A binder that lies across a β-sheet has to suit whichever side chains the sheet points at it. On S-adenosylmethionine decarboxylase proenzyme from Pseudomonas, these are a chemical mixture: greasy leucines and a methionine, histidines that can both stack and hydrogen bond, and charges of either sign.

Target sequence: MNPNANAFFGRHTLGELYQIAPEKLNDLDALTQLLCAASAEAGATVCGTLTKRFEPQGATVLVMLEESHASFHTYPEHGALFLDIFTCGTTCDPVKAFDYICSNLGCDVRAMKIVERGATQASPHLPASHAAPVVRHQTESVDP

Starting minibinder, 65 residues: SEYYEHQLEAVLDIFDEQKAQGKLTPEVLNFLVSFALSNGELAAEEDPELGEALVQAAKDFKRKS

The binder's first helix runs along target L50, K52, F54, H73 and Y75, while its second crosses L62, M64 and H69 toward R117. All structures and binding outcomes here are computed, not measured. Each mutant adds binder edits to the running best, initially the starting design, and is compared with it.

Problem: What does D13E/E17L/F35P do?

Solution: Predicted binding is much weaker. Binder F35 rests against target L62, H69 and S71; proline loses S71 and probably distorts helix 2, and the binder shifts on the sheet. On helix 1, E13 keeps a salt bridge to target K52, while L17 gives one up. Proline is the likeliest culprit, though it is not tested alone.

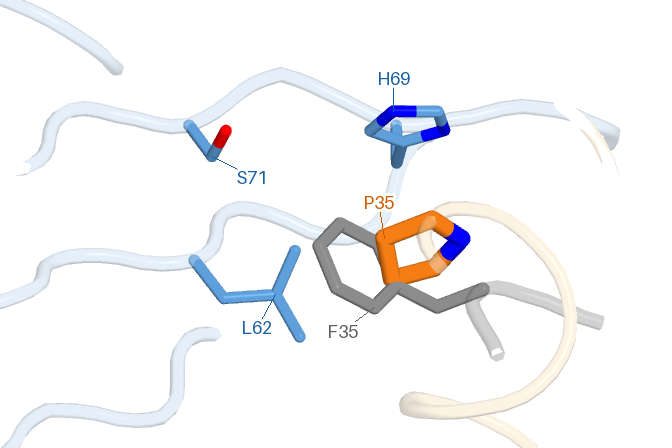
F35P beside target L62, H69 and S71, with the old side chain gray, the new one orange and target residues blue. Throughout, dashed lines are the polar contacts of just the one model drawn; the text goes by what most predictions agree on, which may be fewer bonds.

Problem: How does E2R/S38N fare?

Solution: It is predicted to bind better and becomes the running best. On helix 2, S38 only grazes the target, whereas the larger asparagine meets target F86 and forms a backbone hydrogen bond with R117. Neither residue at binder position 2 makes a lasting contact here, so N38 seems the likelier contributor.

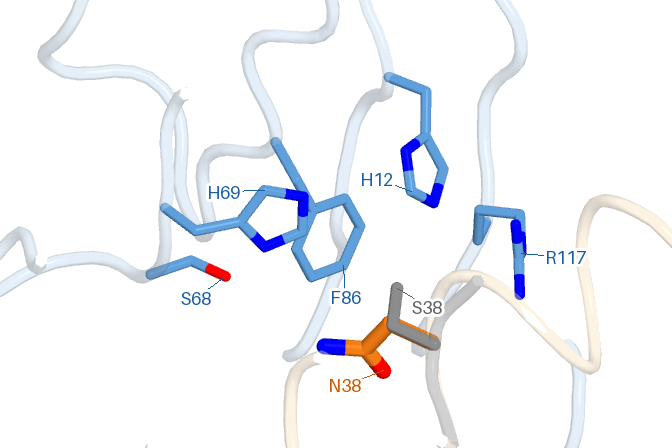
S38N among target H12, H69, F86 and R117.

Problem: What happens with H6D/E27L/G40A?

Solution: Predicted binding is essentially unchanged, and the edits are set aside. Aspartate preserves the hydrogen bond from binder position 6 to target Y75, leucine touches target M64 as glutamate did, and binder position 40 has no steady partner either way.

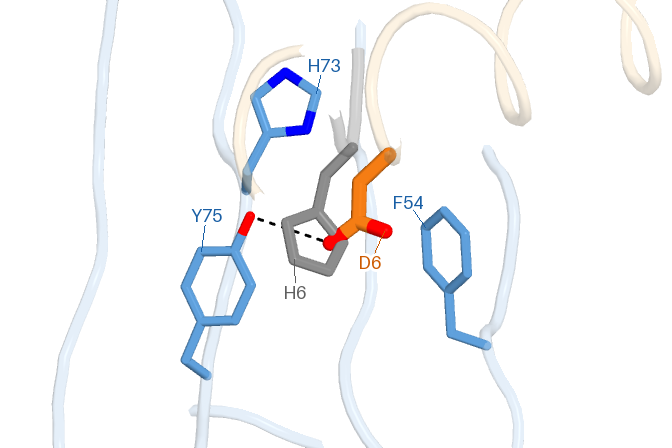
H6D near target F54, H73 and Y75.

Problem: And H6D/Q7M/N39Q?

Solution: This combination is computed to be favorable, and all three edits carry forward. On helix 1, D6 and M7 retain the contacts with target Y75 and H73, respectively. On helix 2, the longer Q39 hydrogen bonds to target D84 instead of H69. Binder N38 now bonds to H69, and binder E45 pairs with target R117. This rearranged polar network plausibly explains the gain.

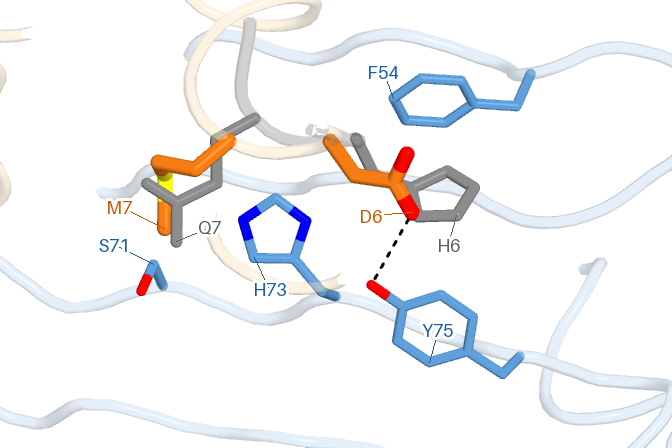
H6D/Q7M with target F54, S71, H73 and Y75.

Problem: What is the effect of D16A/E27L?

Solution: The pair is predicted to be neutral and is not kept. Position 16 on helix 1 makes no persistent target contact. Position 27 on helix 2 again leans on target M64 with either side chain, suggesting that its charge matters little.

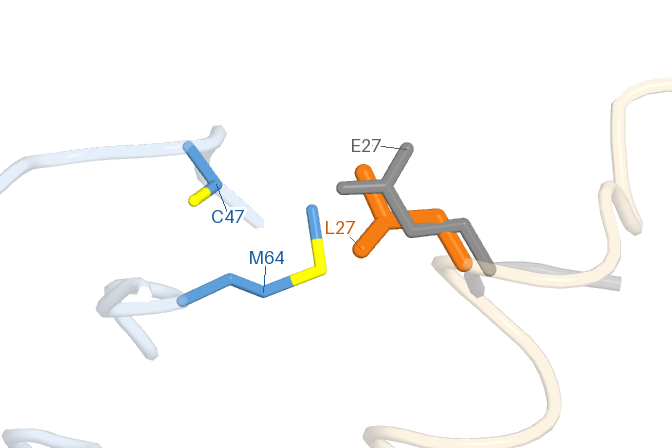
E27L next to target C47 and M64.

Problem: How does R2V/M7Q/V33T compare?

Solution: Predicted binding is reduced. In the running best, R2 now lies against target Y75 and forms a salt bridge with E77; valine has neither the reach nor the charge. Binder Q7 still meets target H73, and binder position 33 stays out of contact. The polar links gained with H6D/Q7M/N39Q also disappear, so the cost may be spread over both helices.

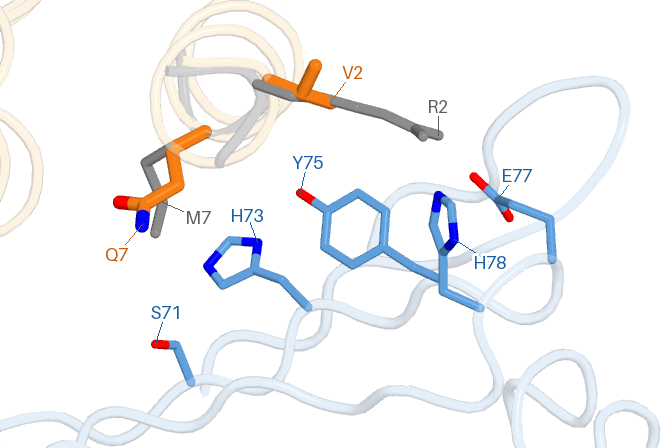
R2V/M7Q alongside target H73, Y75 and E77.

Problem: What comes of F31L/E45K?

Solution: This mutant is predicted to bind far worse. Binder F31, on helix 2, spreads its ring over target L50, L62, V63, M64 and H69, and the smaller leucine lets go of L62 and V63. Meanwhile, E45K replaces the salt bridge to target R117 with a like charge. Either loss could matter.

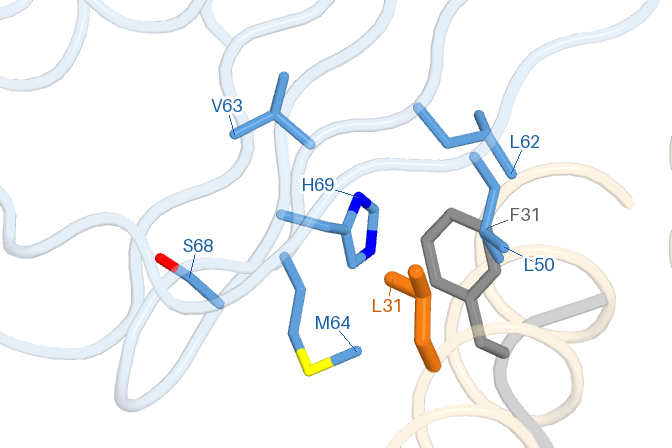
F31L against target L50, L62, V63, M64 and H69.

Problem: What about M7T/A10W/V28F?

Solution: It is computed to be strongly unfavorable. Binder A10 sits close against target K52, F54 and T60. Tryptophan extends to target L50 and L62, while binder I14, one turn along, loses T51, K52 and L62, which suggests crowding. A new hydrogen bond from T7 to target H73 and a contact from F28 to target M64 do not compensate.

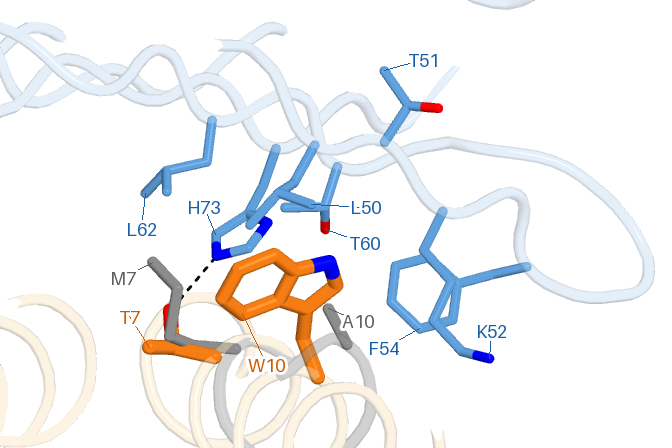
A10W/M7T amid target L50, K52, F54, T60, L62 and H73.

Problem: How does the design respond to F31A/L37E/N38D?

Solution: Predicted binding is weaker. Of the ring's target partners, alanine keeps only M64. Binder D38 gains a salt bridge to target R117 as binder E45 loses its own, and position 37 has no steady contact. The drop is smaller than with F31L/E45K despite the deeper cut, so the accompanying edits probably matter.

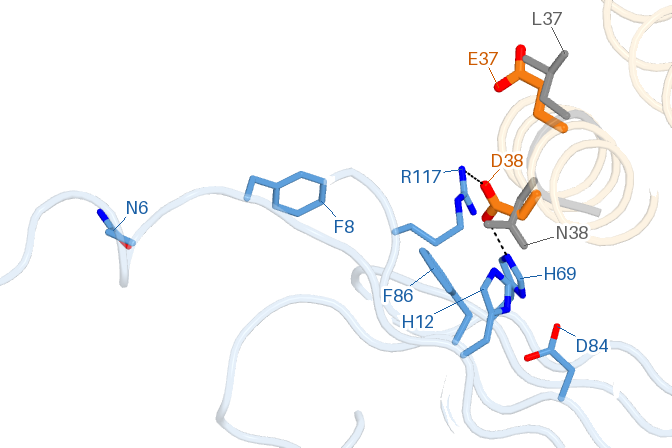
N38D/L37E near target H12, H69, F86 and R117.

Problem: What does A10D/E45V bring?

Solution: The pair is predicted to be deleterious. Aspartate finds a salt bridge to target K52 and hydrogen bonds to T60 and H73, but these may not repay the cost of stripping water from its charge. E45V also removes a salt bridge to target R117, so the blame cannot be assigned.

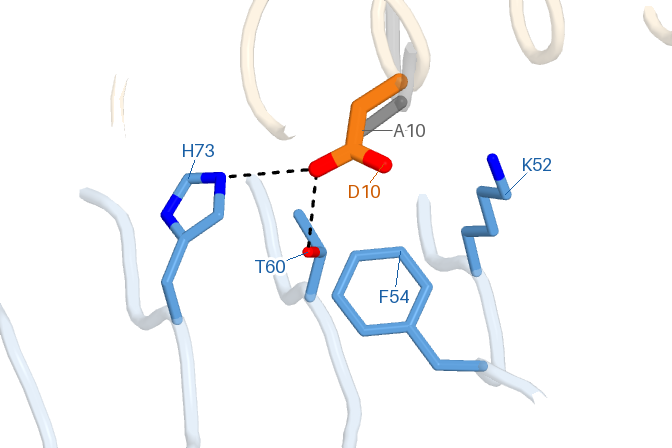
A10D with target K52, F54, T60 and H73.

Problem: How does Q18M/F35G turn out?

Solution: Predicted binding is sharply reduced. Methionine keeps binder position 18 against target L50, but glycine abandons target L62, H69 and S71, and the bridge from binder E45 to target R117 goes too. Like proline, glycine both removes the ring and suits a helix poorly, and either effect could contribute.

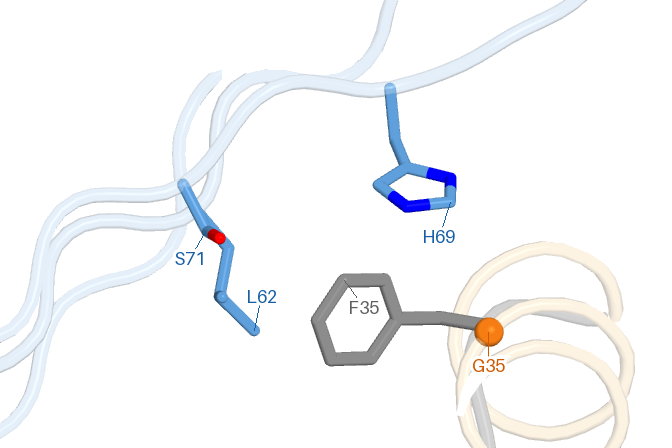
F35G facing target L62, H69 and S71.

Problem: What follows from D16A/L54F?

Solution: Predicted binding is stronger, making this the running best. Neither position holds a target contact, and although binder M7 gains target T60, the contacts do not really explain the result. D16A was part of a neutral pair earlier, which hints that L54F, on helix 3, helps through the binder's own packing.

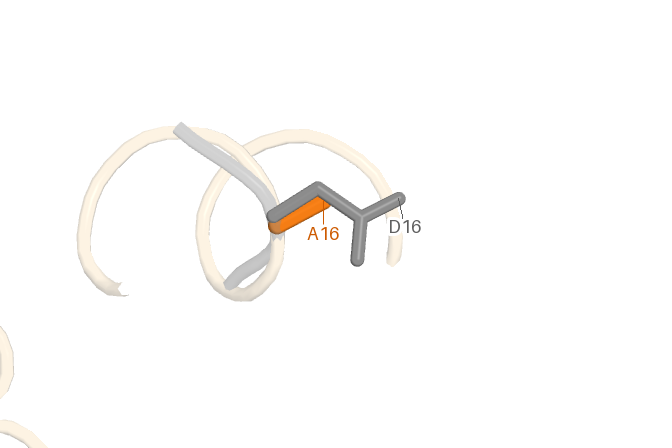
D16A, with no target residue close enough to draw.

Problem: Where does Y3L/L42W/E46D lead?

Solution: It is predicted to bind worse. On helix 1, leucine keeps tyrosine's partners, target H73 and F82, and adds Y75. On helix 2, tryptophan keeps target H12 but trades L14 for V115, while position 46 remains unengaged. Binder M7 loses target T60 and binder N38 its hydrogen bond to target H69, perhaps because the new shapes disturb how the helices sit.

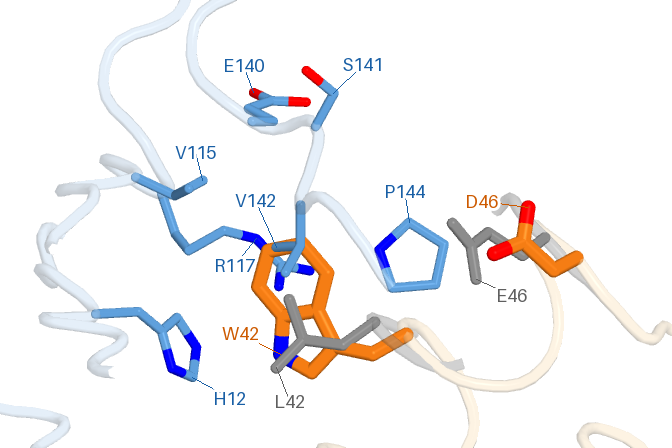
L42W/E46D near target H12, V115 and R117.

Problem: What does R2M/E9V/E17L change?

Solution: Predicted binding is about the same, so the running best stands. These helix 1 edits remove the salt bridge to target E77, loosen contact with Y75 and F54, and end a glancing touch on T51. Those peripheral interactions appear dispensable.

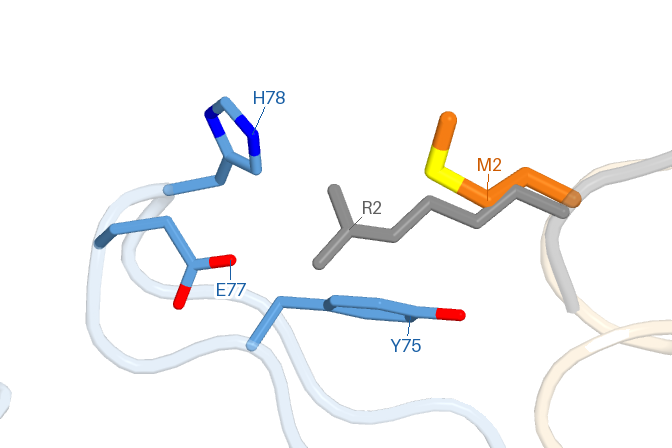
R2M beside target Y75, E77 and H78.

Problem: And R2M/E9Y/F31M?

Solution: This set is computed to be unfavorable. R2M was just tolerated in other company, and binder Y9 maintains contact with target F54, so suspicion falls on F31M. Methionine covers most of the same patch but misses target V63, and binder E27 loses target M64. A flexible chain may fill this spot less well than a flat ring.

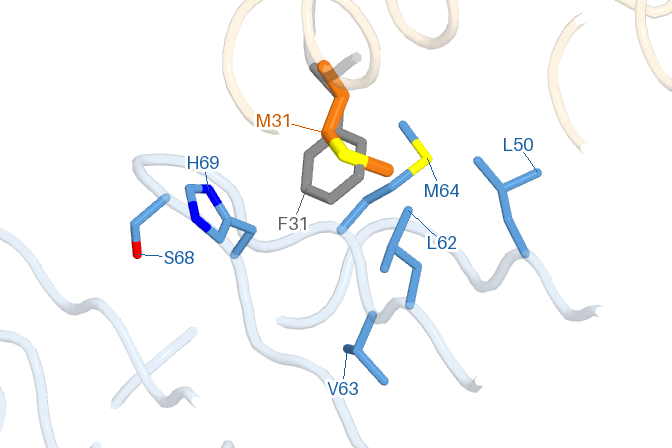
F31M over target L50, L62, V63, M64 and H69.

Problem: What is the result of M7Y/E46N?

Solution: It is predicted to be strongly deleterious. Tyrosine keeps target T60 and H73 and adds a hydrogen bond to S71, while binder position 46 still has no partner. However, binder R2 leaves target Y75 and E77, and binder Y3 leaves H73. The bulky ring may pry up the start of helix 1, outweighing polar contacts gained elsewhere.

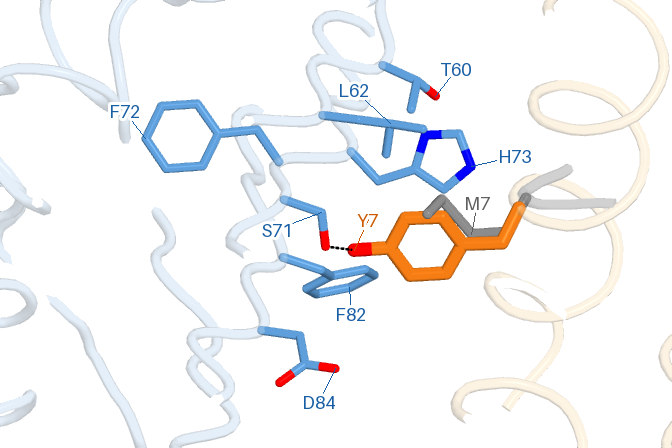
M7Y among target T60, L62, S71 and H73.

The overall best design carries E2R/H6D/Q7M/D16A/S38N/N39Q/L54F. Its interface is modelled with confidence, and it is predicted to bind far better than the start.

Final sequence: SRYYEDMLEAVLDIFAEQKAQGKLTPEVLNFLVSFALNQGELAAEEDPELGEAFVQAAKDFKRKS

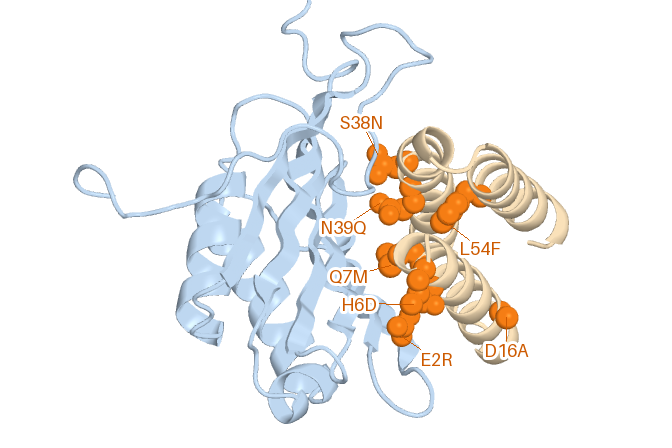
The final complex, with the target pale blue, the binder pale orange and side chains that differ from the start as orange spheres.

For this target, the predictions favor a hydrophobic center: phenylalanines at binder positions 31 and 35 over target L62 and H69, with binder I14, V28 and L32 around target L50. Beside it, they favor amides at binder positions 38 and 39 to hydrogen bond with target H12, H69 and D84, and acidic side chains facing target K52 and R117. Helix 1 does best with a flexible methionine at 7 and a small alanine at 10, while positions 2, 17 and 27 look more forgiving.

Since the edits came in groups, the warnings are inferences. The predictions disfavor shrinking either central phenylalanine, placing proline or glycine at 35, and putting large rings at 7, 10 or 42, even when they bring new contacts.